The surface this nanobody covered lay mainly along the C-terminal helix of an acyl carrier protein from Actinomycetes, with part of the loop leading into it. All structures and binding outcomes here came from computation, and none was measured.

Target sequence: MTEAEVRERVSALVLDAAPVKTPAADGSLDLGGDLGYDSLGREELAALLEDEFAGLRIPDGVFVPRTLGEVEALVLGLLEASA

Starting nanobody: QVQLVESGGGLVQAGDSLRLSCAASGRSSHLNMMAWFRQAPGKEREFVAAINLVSRSTYYADSVRGRFTISKDNAKNTVNLRMNSLKSEDTAIYYCAATYVFIPPEDLVPESFDYWGQGTQVTVSS

Computed backbone of the complex, before any changes:
Amino acid sequence: MTEAEVRERVSALVLDAAPVKTPAADGSLDLGGDLGYDSLGREELAALLEDEFAGLRIPDGVFVPRTLGEVEALVLGLLEASA
Amino acid sequence: QVQLVESGGGLVQAGDSLRLSCAASGRSSHLNMMAWFRQAPGKEREFVAAINLVSRSTYYADSVRGRFTISKDNAKNTVNLRMNSLKSEDTAIYYCAATYVFIPPEDLVPESFDYWGQGTQVTVSS
């Protein structure tokens, strides 16, 4: 899976699950302020990402990205760590 | 595997400046946090500075704020620490650290980082 494919799947999942719907992906979108995620919503998002990507494990306490772009970067980093 | 290599340490006089560099190689394309720690003789390794490689947000220990600057070289997986107005208290081995995750400011401790360099000695004489 390419970096671009990972970013696309992450963006689609994050925007689809978001409490506030946004028509276009933008890496600067704030999970809380723009997309409406609270702390429970962030925990649920982490679980959805683990289900979406085989072998992805998000350790407790590390799902702290603020923006969509940081969620993408976190997933890419964790997949690279396991490769 | 990520390899971190520090450079730029040395012996200087109080008031001098130094620039440390940390080069990341191996599986380093998606590192998300890099940091500098230091360890003086008989003391525990302590946080100095960190950078979020995505947002470029920077974080500093109170003892170095205003004197040290952490930055990323856009052309490389290289992070620099510019150290101005050096004091004898800054004498230590300086270690580069990195991880694939994001670390909040309250957790900038050695246990949060997965990869470490060998260290470079900085000695500040009066």
């Amino acid at each position: 899976m390419t970096e671009a494919e990972v970013r696309e799947r992450v963006s689609a999942l994050v925007l689809d699950a978001a409490p506030v719907k946004t028509p276009a992906a933008d890496g600067s979108l704030d999970l809380g302020g723009d997309l409406g995620y609270d702390s429970l919503g962030r925990e649920e998002l982490a679980a959805l990402l683990e289900d979406e990507f085989a072998g992805l494990r998000i350790p407790d306490g590390v799902f702290v990205p603020r923006t969509l772009g940081e969620v993408e970067a976190l997933v890419l980093g964790l997949l690279e760590a396991s490769a | 595997q990520v390899q971190l290599v520090e450079s730029g340490g040395g012996l200087v006089q109080a008031g001098d400046s130094l620039r440390l560099s940390c080069a990341a190689s191996g599986r380093s394309s998606h590192l998300n946090m890099m940091a500098w720690f230091r360890q003086a003789p008989g003391k525990e390794r302590e946080f100095v500075a960190a950078i979020n490689l995505v947002s470029r947000s920077t974080y500093y220990a109170d003892s170095v704020r205003g004197r040290f600057t952490i930055s990323k070289d856009n052309a490389k997986n290289t992070v620099n620490l510019r150290m101005n107005s050096l004091k004898s208290e800054d004498t230590a081995i300086y270690y580069c650290a990195a991880t694939y995750v994001f670390i909040p400011p309250e957790d900038l401790v050695p246990e949060s980082f997965d990869y470490w360099g060998q260290g470079t000695q900085v000695t500040v004489s009066s």

Numbering is sequential along each chain and follows no antibody scheme. Each round was built on the best design so far, called the reference, and compared with it.

## Round 1: position 100

Y to L at position 100, in CDR3, greatly reduced predicted binding. The tyrosine had rested against target G77, E80 and A81, whereas the leucine variant could not be placed reliably. A flat ring may suit the shallow surface over a helical glycine better than a branched chain.

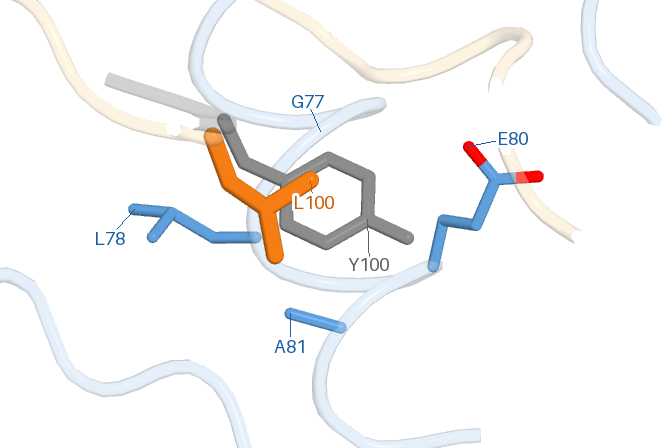
Y to L at position 100 overlaid on the earlier pose near target G77, E80 and A81, with the old side chain gray, the new one orange and target residues blue. In every panel, a dashed line is a polar contact in that particular model; the text goes by what most predictions agree on, which may be fewer bonds.

## Round 2: positions 27 and 32

R to N at position 27 with N to S at position 32, both in CDR1, was far inferior by the score. Binder R27 had lain against target E80 and A83 and hydrogen-bonded to the A83 backbone, while binder N32 bonded to the backbone of target A73. No dependable pose emerged. Shorter side chains may have fallen short of these partners, but neither mutation was tested alone.

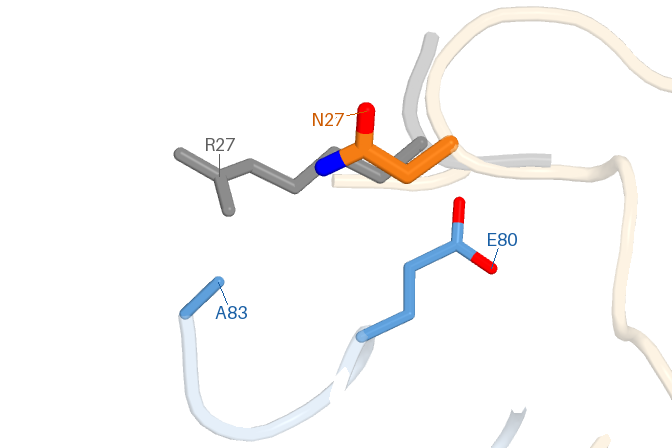
R to N at position 27, with target E80 and A83.

## Round 3: position 28

S to R at position 28, in CDR1, was predicted to destabilize the complex severely. The serine had only grazed target E80, and the variant had no trustworthy pose. So faint a contact did not explain the loss.

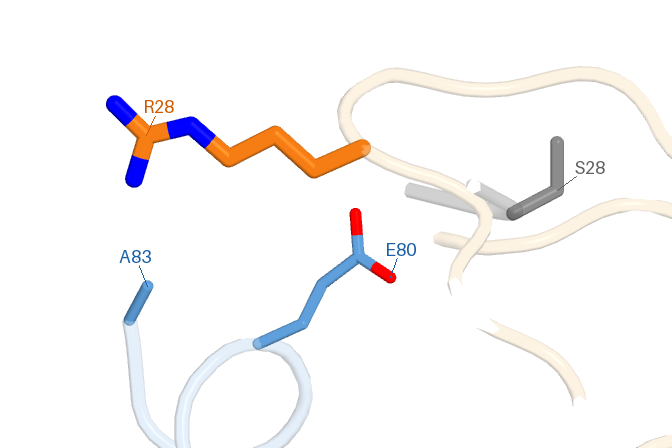
S to R at position 28 overlaid on the earlier pose, with target E80 and A83.

## Round 4: positions 27 and 32

Pairing R to N at position 27 with N to K at position 32 sharply reduced predicted binding. The pose was again uncertain, with the original hydrogen-bonding partners of target A83 and A73 both replaced. Rounds 2 and 4 shared the loss of the arginine, but also of the asparagine, so either could have been responsible.

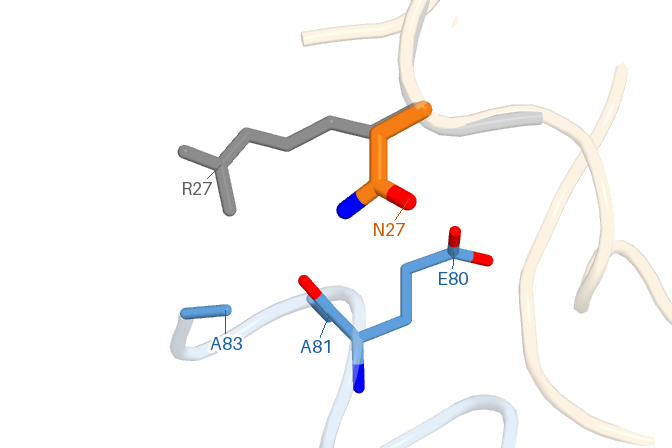
R to N at position 27 overlaid on the earlier pose, with target E80, A81 and A83.

## Round 5: position 101

V to I at position 101, in CDR3, improved predicted binding and became the reference. Valine had touched target V62, L74 and L78; isoleucine touched V62 and L74. Its extra carbon may have filled this hydrophobic patch better, although the contacts alone did not show a gain.

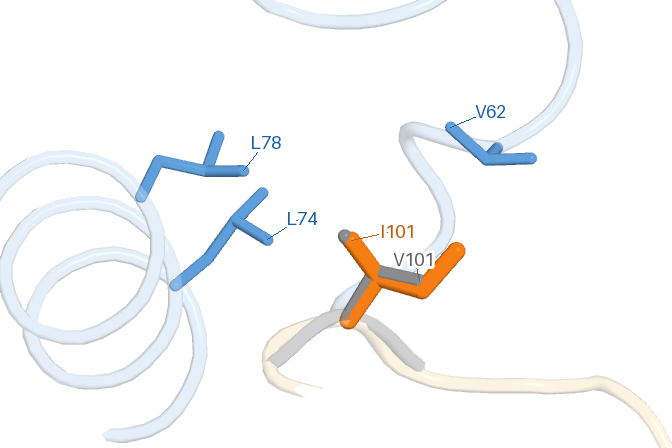
V to I at position 101, with target V62, L74 and L78.

## Round 6: position 100

Y to H at position 100 was predicted to stabilize the complex and was carried forward. Histidine kept the packing on target G77, E80 and A81 and added a hydrogen bond to E80, while binder I101 reached target L78. The imidazole probably suited the site by combining a flat ring with a well-placed donor, both of which leucine lacked.

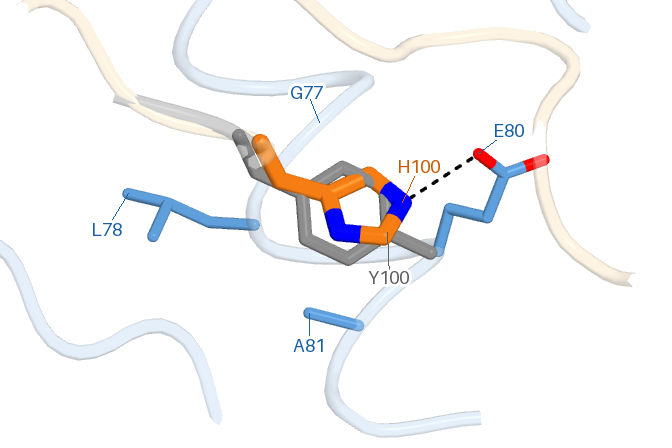
Y to H at position 100, with target G77, E80 and A81.

## Round 7: position 101

I to L at position 101 was inferior by the score. Isoleucine now lay against target L74 and L78, whereas leucine met V62 and L78. Binder H100 also traded its hydrogen bond with target E80 for one with the G77 backbone. Branching next to the backbone, as in valine and isoleucine, may have helped position 101 meet L74.

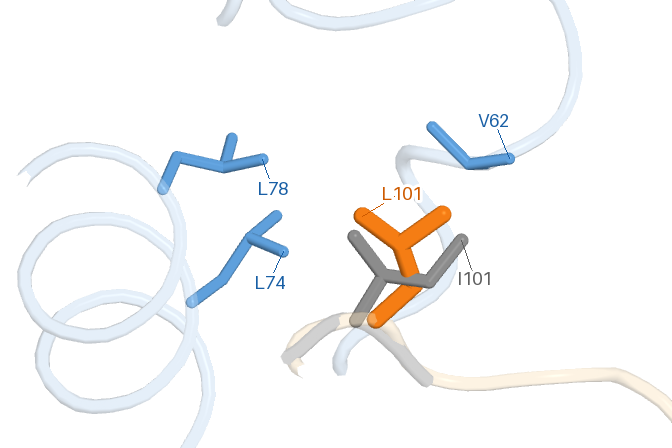
I to L at position 101, with target V62, L74 and L78.

## Round 8: position 29

With S to N at position 29, in CDR1, predicted binding was reduced. The serine's backbone hydrogen bond to target E80 gave way to a glancing contact, and binder H30 and H100 lost their bonds to E80 too. Binder R27 gained a salt bridge with E80, and binder F102 and P104 gained contact with target F63, apparently without making up the loss.

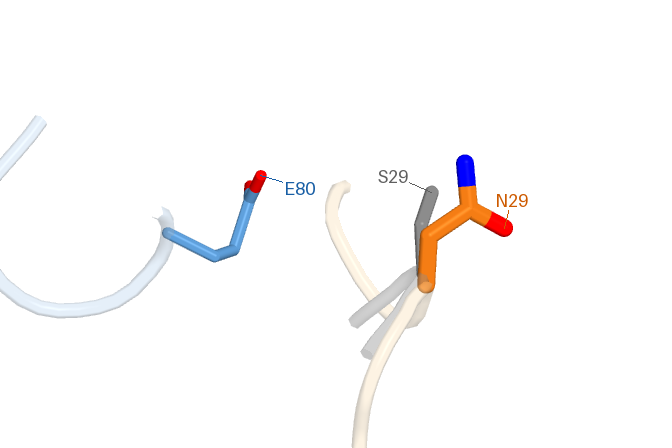
S to N at position 29, with target E80.

## Round 9: positions 104 and 115

P to A at position 104 with Y to S at position 115, both in CDR3, was superior by the score, and both entered the reference. The proline had touched target V64, but alanine made no lasting contact, nor did either residue at 115. The contacts did not explain the gain, and neither mutation could be credited alone.

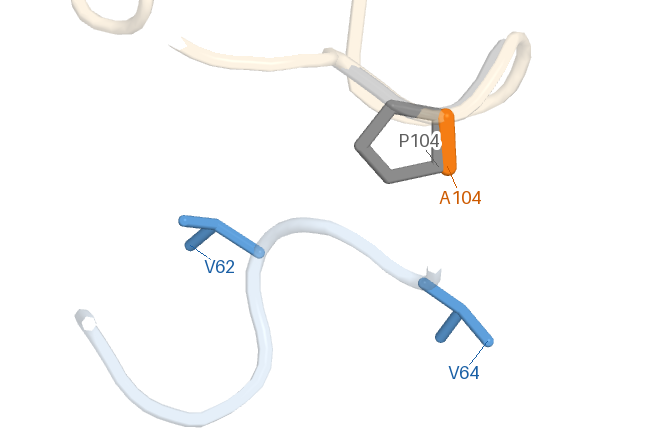
P to A at position 104, with target V62 and V64.

## Round 10: position 102

F to I at position 102, in CDR3, strongly reduced predicted binding. The phenylalanine had spanned target F63, E70, A73 and L74. Isoleucine kept E70 but otherwise met V64 and P65, while binder V54 picked up target A73. The smaller side chain seemingly could not bridge loop and helix as the ring had.

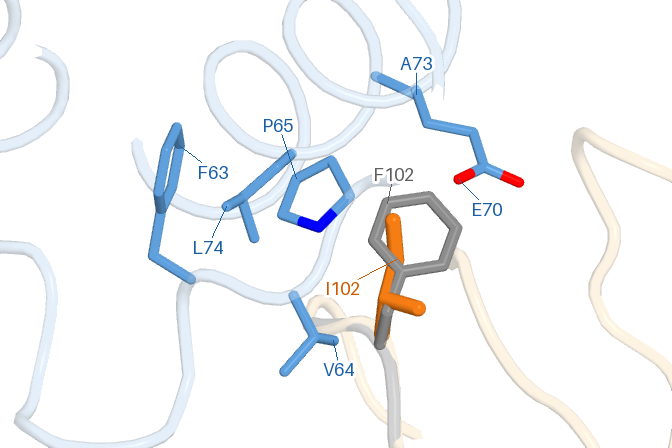
F to I at position 102, with target F63, V64, P65, E70, A73 and L74.

## Round 11: positions 27 and 102

R to S at position 27 with F to W at position 102 was predicted to destabilize the complex greatly. No reliable pose remained. Serine lacked the arginine's reach toward target E80 and A83, and tryptophan may have been too bulky beside target F63 and L74, but their effects could not be separated.

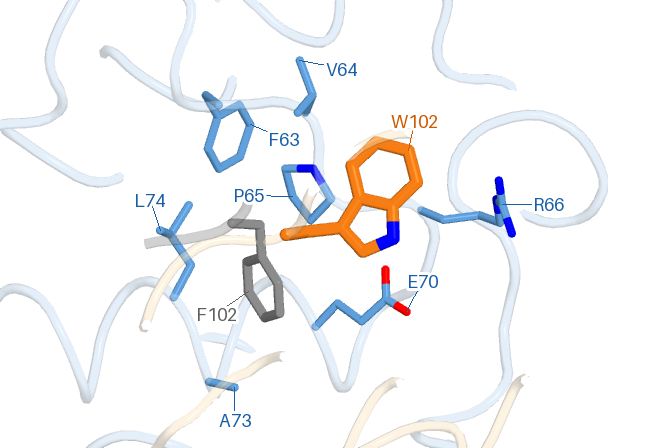
F to W at position 102, with target F63, E70, A73, L74 and their neighbors.

## Round 12: position 107

D to N at position 107, in CDR3, left predicted binding essentially unchanged and was not kept. Neither residue contacted the target consistently, so the charge probably mattered little.

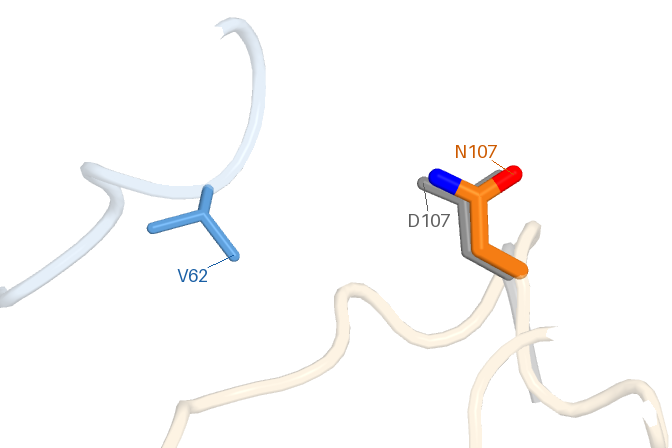
D to N at position 107, with target V62.

## Round 13: position 29

S to V at position 29 proved far inferior by the score. The backbone bond to target E80 faded to a marginal contact, as with asparagine, and binder R27 stopped packing against target E80 and A83. Since the bond came from the main chain, serine's small size may have allowed a loop shape that both replacements disturbed.

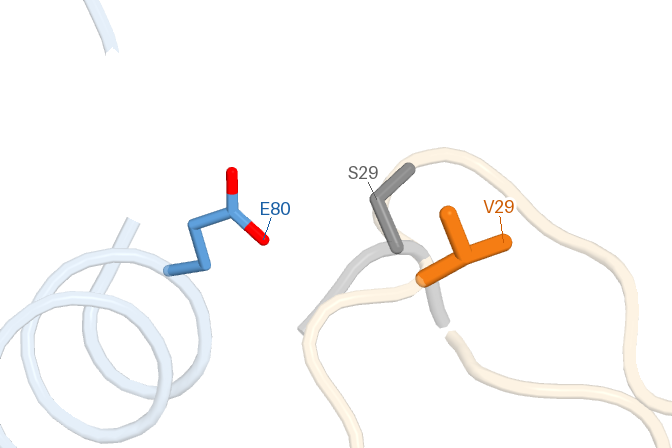
S to V at position 29, with target E80.

## Round 14: position 102

After F to L at position 102, predicted binding was much reduced. Leucine touched target P65 and E70 but lost F63, A73 and L74, and binder V54 again met target A73. Together with round 10, this suggested that hydrophobicity alone could not replace the ring.

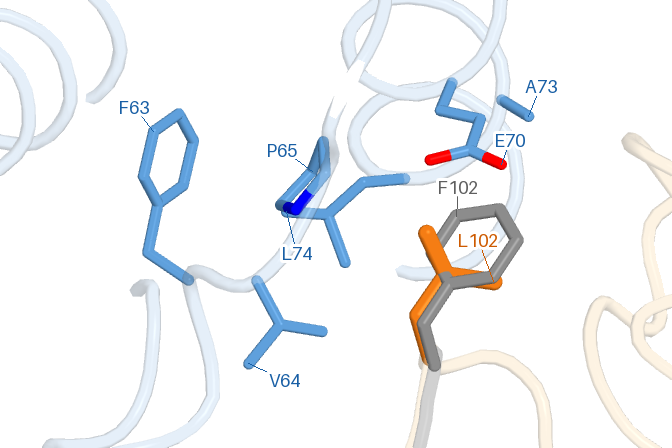
F to L at position 102, with target F63, P65, E70, A73 and L74.

## Round 15: positions 102 and 107

F to I at position 102 with D to S at position 107 was predicted to destabilize the complex heavily. Isoleucine again left target F63, A73 and L74 for V64 and P65, and position 107 stayed uninvolved. Round 10 had shown that the isoleucine alone could cause a large drop.

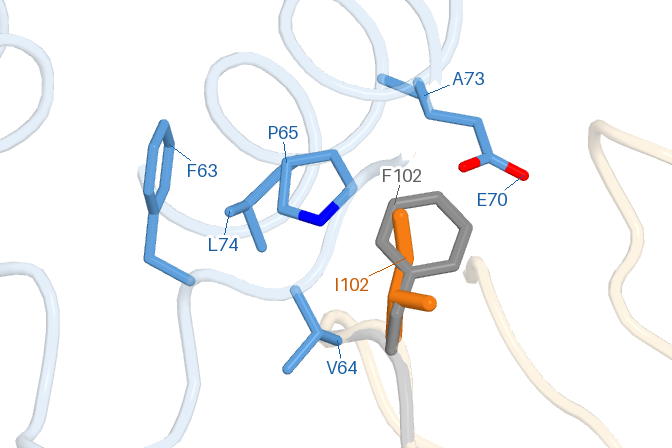
F to I at position 102, with target F63, V64, P65, E70, A73 and L74.

## Round 16: position 31

L to F at position 31, in CDR1, was far inferior by the score. Leucine had only brushed target E80, and phenylalanine made no persistent contact, yet binder R27 lost its packing on target E80 and A83. The larger residue may have acted indirectly by reshaping the loop.

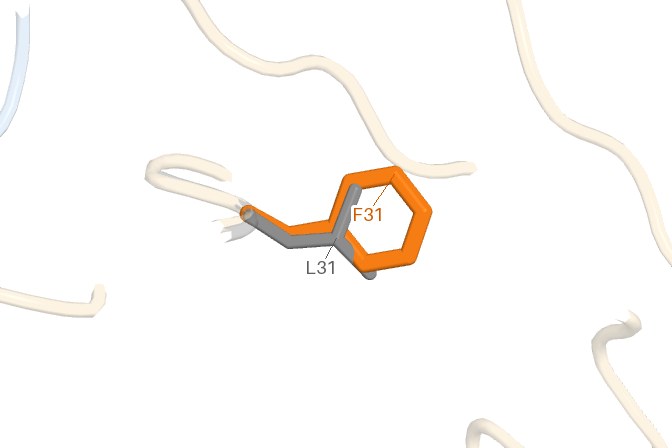
L to F at position 31, with no target residue close enough to draw.

## Round 17: position 104

A to S at position 104 left predicted binding about the same, so the alanine stayed. Serine added only a faint touch on target V64, consistent with a position at the edge of the interface.

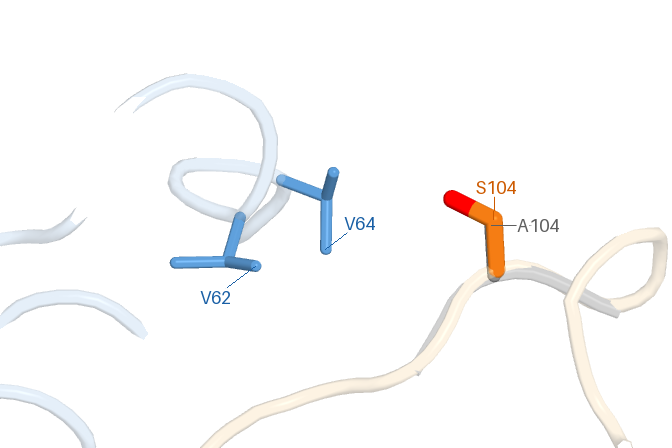
A to S at position 104, with target V62 and V64.

## The resulting design

The best design was the reference from round 9, carrying Y to H at position 100, V to I at position 101, P to A at position 104 and Y to S at position 115. Its predicted binding was greatly improved over the start, and its interface was modelled with confidence.

Final nanobody: QVQLVESGGGLVQAGDSLRLSCAASGRSSHLNMMAWFRQAPGKEREFVAAINLVSRSTYYADSVRGRFTISKDNAKNTVNLRMNSLKSEDTAIYYCAATHIFIAPEDLVPESFDSWGQGTQVTVSS

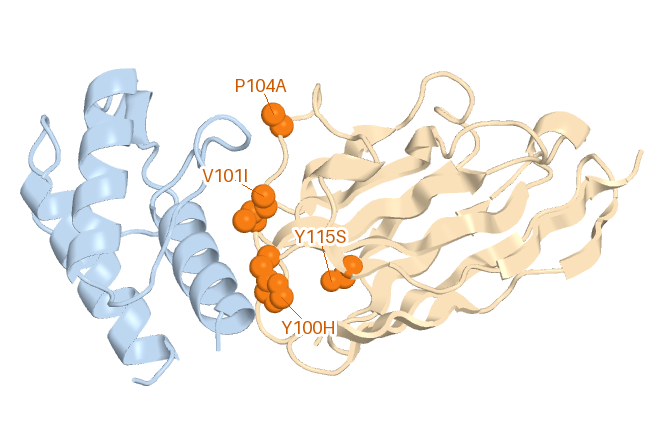
The final complex, with the target pale blue, the binder pale orange and side chains that differ from the start as orange spheres.

## What the target wants

In CDR3, the predictions favored histidine at 100 to cover target G77 and A81 and bond to E80, isoleucine at 101 against target L74 and L78, and phenylalanine at 102 between target F63 and the helix. Leucine was disfavored at all three, as was isoleucine at 102.

In CDR1, they favored a small serine at 29, whose backbone joined that of binder H30 in bonding to target E80, and disfavored added bulk at 28, 29 and 31. Binder R27 and N32, which bonded to the backbone of target A83 and A73, looked worth keeping, though neither was changed alone. In CDR2, binder N52 and V54 met target E70 but were never varied. Positions 104 and 107 tolerated the small polar changes tried there singly.